Biochemist: How does a nanobody grip a site that mixes greasy helical side chains with polar and charged ones? That is the problem posed by the bacterial acyl-CoA thioesterase YigI.

Target: MSELFQFGKQVLASQPFSALLGTELEAFEPGKAVLTLAVRDELKQQHGFVHGGVVSYLADNALTYAGGSVLGDSVTSEYKINYLRPALGERLTARATVLSSGQKQAVCQCEVIALNNGEERLVAVAQGTISKVEGKR

Starting nanobody: QVQLQESGGGLVQAGGSLRLSCAASGNTLSNSVVGWYRQAPGKEREFVAAINRGGIATYADSVKGRFTISRDNAKNTVYLQMNSLKPEDTAVYYCASSWAKYWGQGTQVTVSS

This is the structural model for those sequences.
Amino acid sequence: MSELFQFGKQVLASQPFSALLGTELEAFEPGKAVLTLAVRDELKQQHGFVHGGVVSYLADNALTYAGGSVLGDSVTSEYKINYLRPALGERLTARATVLSSGQKQAVCQCEVIALNNGEERLVAVAQGTISKVEGKR
Amino acid sequence: QVQLQESGGGLVQAGGSLRLSCAASGNTLSNSVVGWYRQAPGKEREFVAAINRGGIATYADSVKGRFTISRDNAKNTVYLQMNSLKPEDTAVYYCASSWAKYWGQGTQVTVSS
């Protein structure tokens, strides 16, 4: 397990909201991040789909991980998400990649996939700008 | 340039205590998850403890209840208080920040039986 991946796991463990949701880091390397979570009833909206806020959270965090892998400490400046299909299944996976990066910013994309009875379906796509955090005291 | 410097290592008898410090120059620790890692001879570097900006800490199972990580943002420093030390804790201890982008040179901890 690379030092980057191990560090990414500890960042995730230090996020109370991610711990509440049960998010796990599946893969992490320069320019790529994969986050996953198991679907449970507490994450569902009133029609039985995974709540759009959970889908958006997973995309947001994955974009920031991908950007962080090349920038270091960073935050999401902005992103846009398109919900393509209802999020149904037992597990959501967000796969993010860096499209372009400079010294202070990276543009990243993310696909959110639901695993439902052995089939994967693309349920959302996102793109965003990840900005390096300046380390002033 | 960001530099991390560990200090506080040394020789201690089993059951004893040490406090390690990780001080940063340049910038960065106050906005960073900071981790302590250790490497014993012939072994891979392993996670020990980490702390975020807000003070939320995580620990490896092998050190839970014995080690405490803390930070002093005014001093730009992270500490590892190591109590009830065992010979198995003998290793070089490193601090790392900014998604493992910056590492210190390490400080030796030796626990004698």

Structural biologist: It must cover nonpolar surface without stranding polar groups. Here it meets the target's helix around F7, Q10, V11 and S14, and loops bearing D73 and V133 to G135. Numbering runs sequentially along each chain. All structures and binding changes here are computed, with none measured.

Biochemist: Taking each step against the working design, the best so far, what does the nanobody swap W99V do?

Structural biologist: It is predicted to impair binding severely. In CDR3, W99 lies against the target's G8, V11, F28, Y65, G72 and D73. Valine probably cannot span that surface, and the variant has no reliable placement.

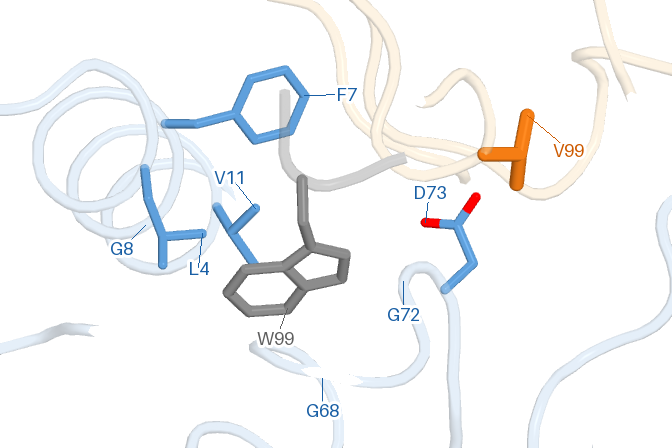
W99V laid onto the earlier pose near target V11 and G72, with the old side chain gray, the new orange and target residues blue. Throughout, dashed lines are the polar contacts of just the one model drawn; the text goes by what most predictions agree on, which may be fewer bonds.

Biochemist: And S32H, in CDR1?

Structural biologist: A large predicted loss. Serine hydrogen-bonds to the target's D73. The bulkier ring may not fit there, though the modelled complex is too uncertain to tell.

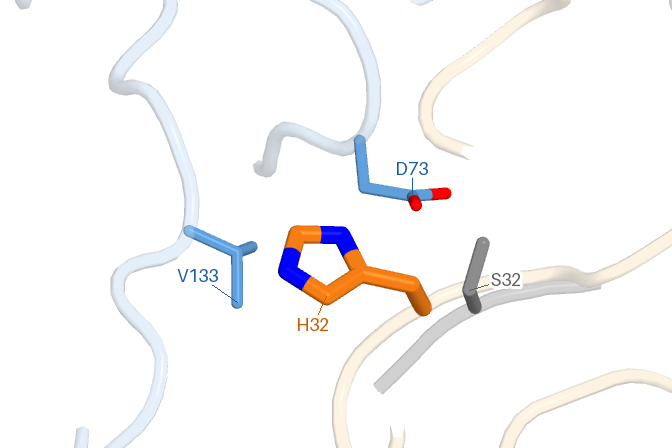
S32H beside target D73 and V133.

Biochemist: What about N52F, in CDR2?

Structural biologist: Predicted binding is about unchanged. Asparagine's hydrogen bond to the target's S14 backbone gives way to ring contacts with Q10, V11 and S14. The nanobody's R53 gains a salt bridge to target D73 while S32 loses its bond there, so the trades may cancel. N52 stays.

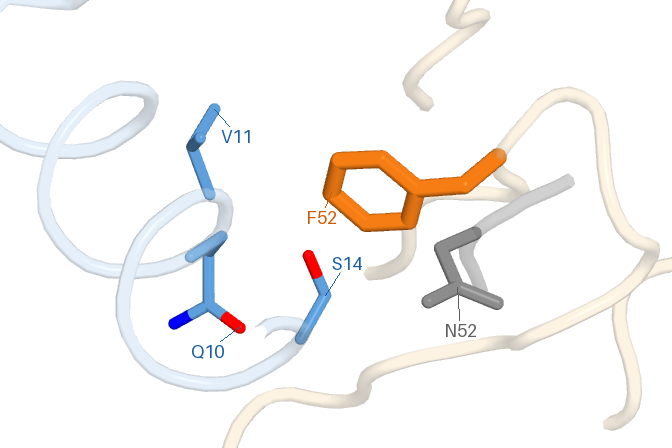
N52F with target Q10, V11 and S14.

Biochemist: V33N, in CDR1?

Structural biologist: The predicted effect is neutral. Asparagine touches the target's F7 and V11 as valine does, perhaps because their sizes are similar. Valine remains.

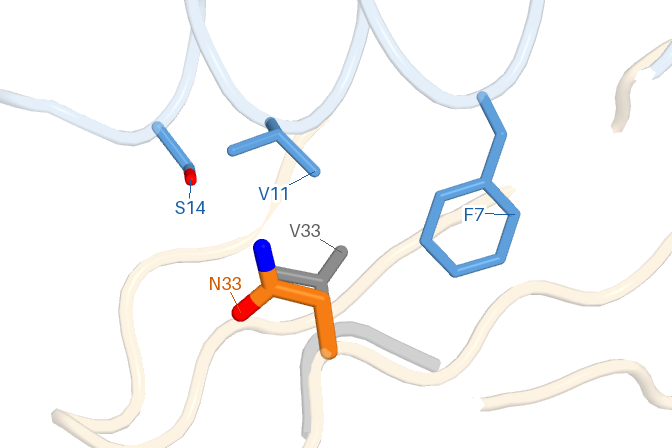
V33N near target F7, V11 and S14.

Biochemist: How does T58Y fare in CDR2?

Structural biologist: It is expected to hurt badly. Threonine hydrogen-bonds to the target's Q10 and touches A13. No dependable arrangement emerges with tyrosine, whose rigid ring may crowd the helix.

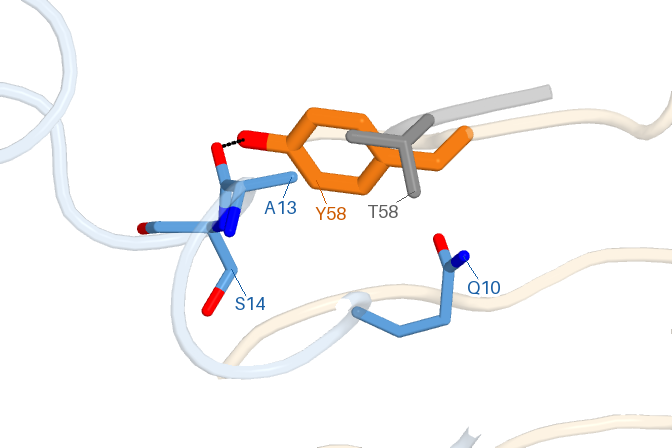
T58Y beside target Q10, A13 and S14.

Biochemist: S98T, in CDR3?

Structural biologist: The predicted effect is strongly negative. Serine hydrogen-bonds to the target's D73. Threonine retains a hydroxyl, so its extra methyl is the likely trouble, but the variant's position is unresolved.

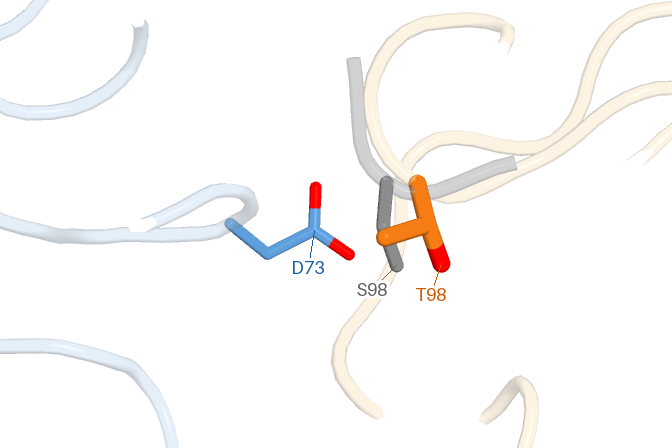
S98T next to target D73.

Biochemist: What comes of A50W, in CDR2?

Structural biologist: It is expected to reduce affinity sharply. Alanine already touches the target's Q10, so an indole presumably lacks room. The prediction settles on no trustworthy complex.

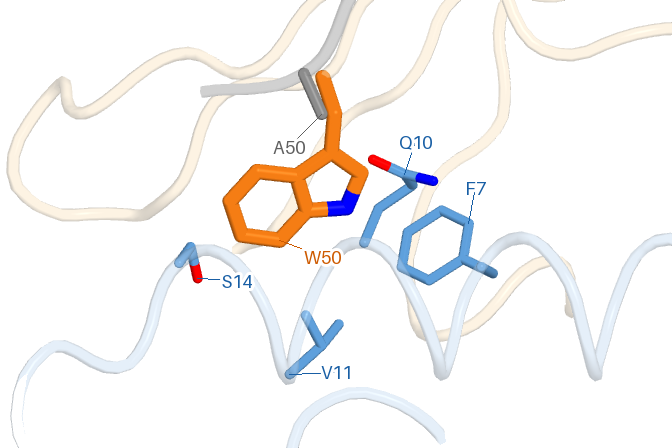
A50W facing target F7, Q10, V11 and S14.

Biochemist: And W99H?

Structural biologist: Another large predicted loss, with uncertain docking. Histidine is aromatic, but smaller and more polar, and probably a poor substitute against the target's V11, F28 and Y65.

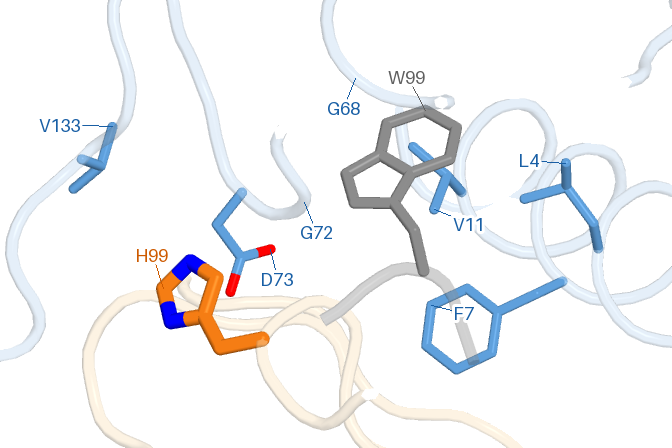
W99H laid onto the earlier pose near target V11, G72 and D73.

Biochemist: G35T, at the end of CDR1?

Structural biologist: That is predicted to impair binding. Glycine only grazes the target's F7. Threonine reaches it, as does the nanobody's W99, but framework Y37 loses hold of it. The added bulk may simply displace a useful contact.

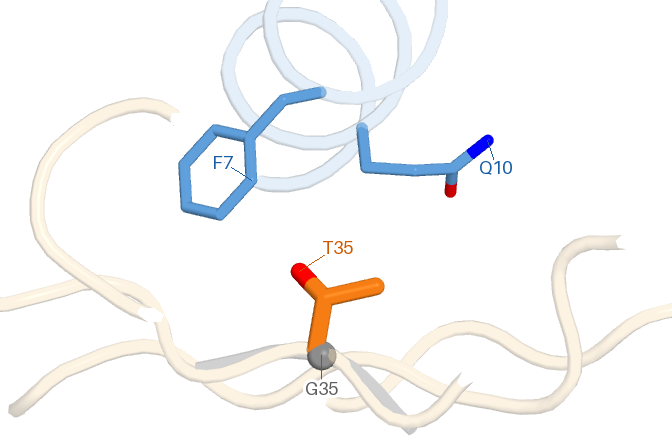
G35T near target F7 and Q10.

Biochemist: What does T58L do?

Structural biologist: It is predicted to improve binding, and joins the working design. Leucine gives up the hydrogen bond to the target's Q10 but rests against Q10, A13 and S14. That broader nonpolar cover seems to outweigh the lost bond.

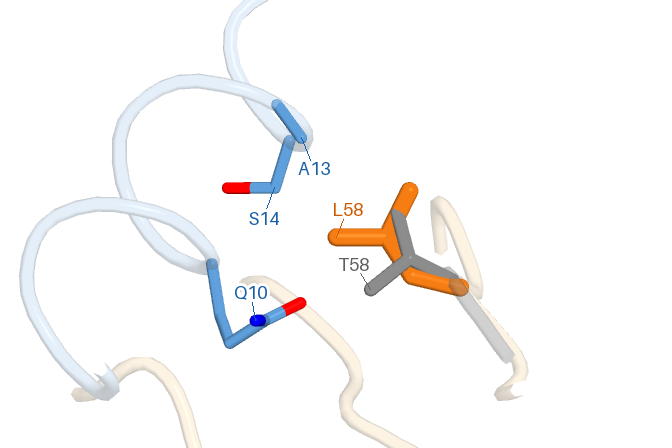
T58L alongside target Q10, A13 and S14.

Biochemist: From there, L58M?

Structural biologist: The predicted effect is negative. Methionine keeps the target's A13 but lets go of Q10 and S14, suggesting that leucine's branched shape matters beyond its greasiness.

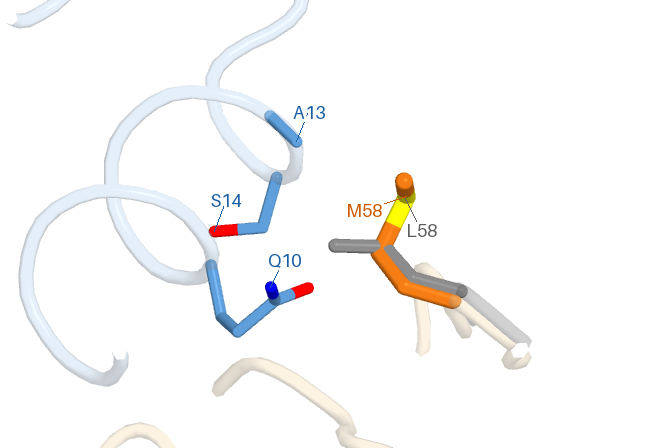
L58M with target Q10, A13 and S14.

Biochemist: What about W99M?

Structural biologist: It is expected to hurt greatly, and the complex is poorly defined. A flexible chain probably cannot match the flat indole across the target's V11, F28 and Y65.

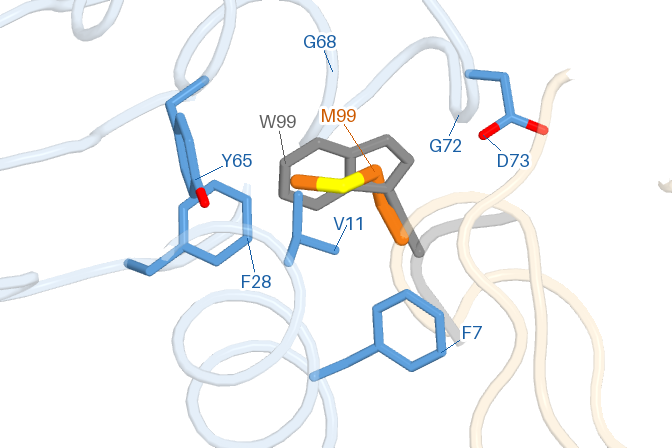
W99M among target V11, F28 and Y65.

Biochemist: And V33L?

Structural biologist: A predicted gain, carried forward with T58L. Leucine preserves valine's contacts with the target's F7 and V11 and extends to Q10. The longer nonpolar side chain plausibly fills spare room along the helix.

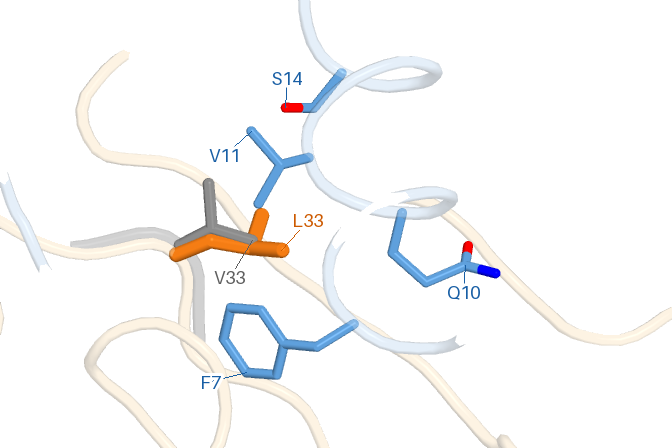
V33L against target F7, Q10 and V11.

Biochemist: How about N52L?

Structural biologist: The predicted effect is heavily negative, with no credible binding geometry. Leucine cannot make asparagine's hydrogen bond to the target's S14 backbone. Yet phenylalanine was tolerated in the starting design, so that bond alone does not explain the result.

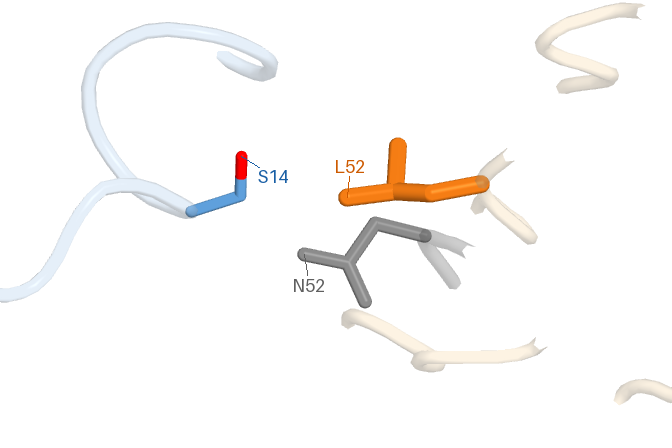
N52L beside target S14.

Biochemist: What does W99M do with L33 present?

Structural biologist: It is still a predicted loss, though less severe. Methionine now has a defined seat against the target's F7, V11, F28, Y65 and G72, but misses G8. The nanobody's S98 also shifts its bond from D73's side chain to its backbone. L33 may steady the complex, but tryptophan stays.

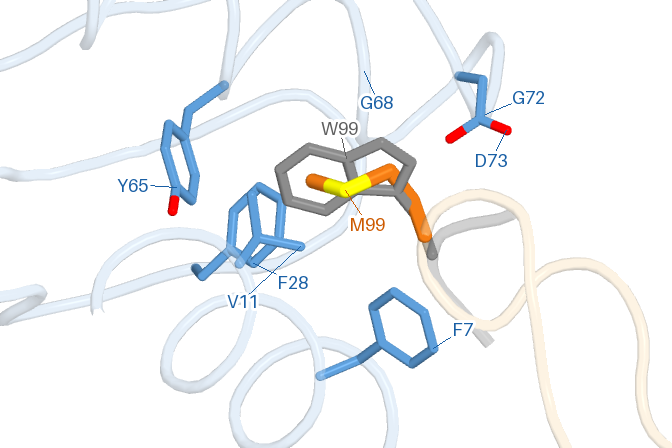
W99M near target F7, V11, F28 and Y65.

Biochemist: A100V, in CDR3?

Structural biologist: It is expected to reduce affinity substantially. Valine adds the target's L4 to alanine's contacts with E3 and F7. However, the nanobody's Y37 leaves target Q6, and S98 swings from D73's side chain to its backbone. Extra bulk may nudge the loop out of place.

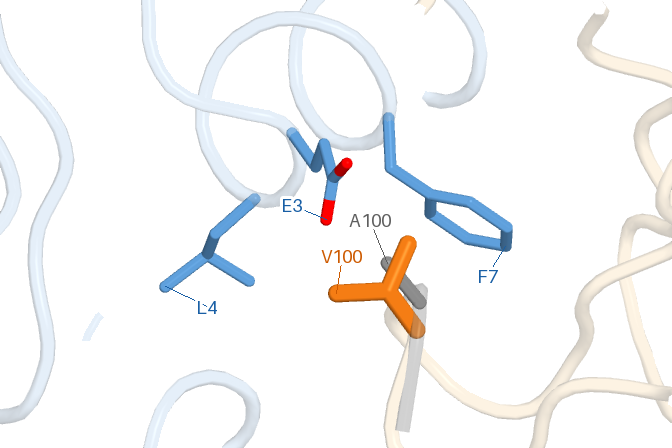
A100V with target E3, L4 and F7.

Biochemist: And S32N?

Structural biologist: It is expected to enhance affinity, and enters the working design. Position 32 now bonds to the target's D73 through its own backbone. Nearby, the nanobody's N27 gains a hydrogen bond to the V133 backbone and touches E134, while L29 replaces T28 against G135. The benefit may come from resettling CDR1.

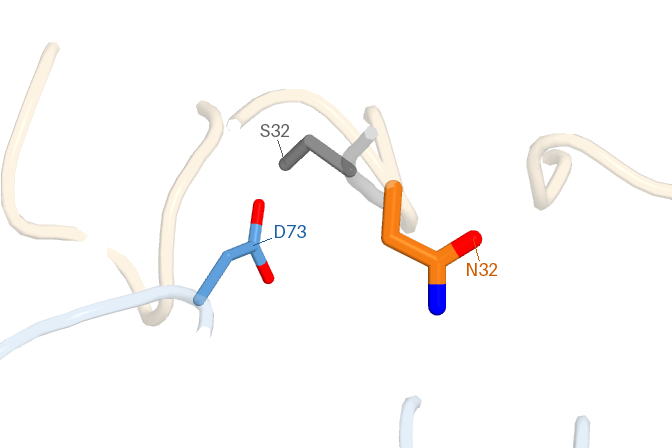
S32N beside target D73.

Biochemist: What about A100L?

Structural biologist: That is predicted to impair binding. Leucine touches the target's E3 and F7 as alanine does. The nanobody's K101 gains contacts with target V70 and L71, but Y37 loses Q6 and F7, and L58 loses S14. Again, bulk here seems to unseat other contacts, so alanine stays.

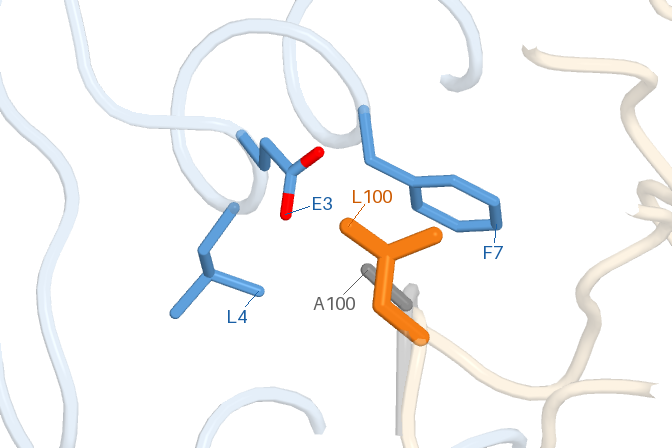
A100L near target E3, L4 and F7.

Biochemist: Which design comes out best overall?

Structural biologist: The one carrying S32N+V33L+T58L, with a large predicted gain over the start and a confidently modelled interface.

Final nanobody: QVQLQESGGGLVQAGGSLRLSCAASGNTLSNNLVGWYRQAPGKEREFVAAINRGGIALYADSVKGRFTISRDNAKNTVYLQMNSLKPEDTAVYYCASSWAKYWGQGTQVTVSS

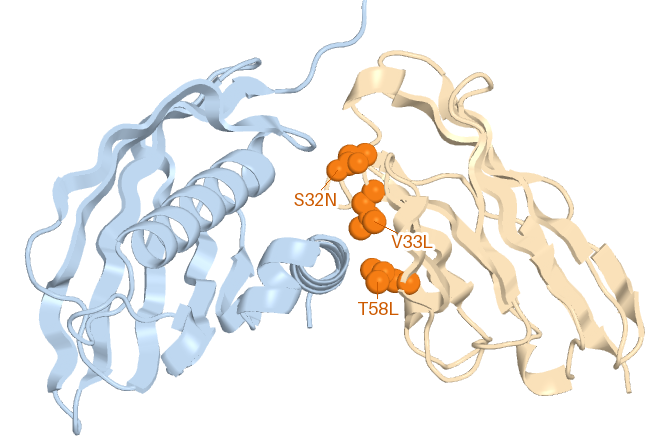
The whole final complex, target pale blue and nanobody pale orange, with side chains that differ from the start as orange spheres.

Biochemist: So what does this target want from a binder?

Structural biologist: The predictions favor tryptophan at nanobody position 99, spread over the target's V11, F28 and Y65. They favor leucines at 33 and 58, covering the helix from F7 to S14, with framework Y37 against F7. Around the target's D73 they prefer serine at 98 and asparagine at 32. Asparagine also suits 52, opposite S14, although phenylalanine did about as well in the starting design. They argue against enlarging the nanobody's G35, A50 or A100, shrinking W99, branching at 98, leucine at 52, histidine at 32, and tyrosine or methionine at 58.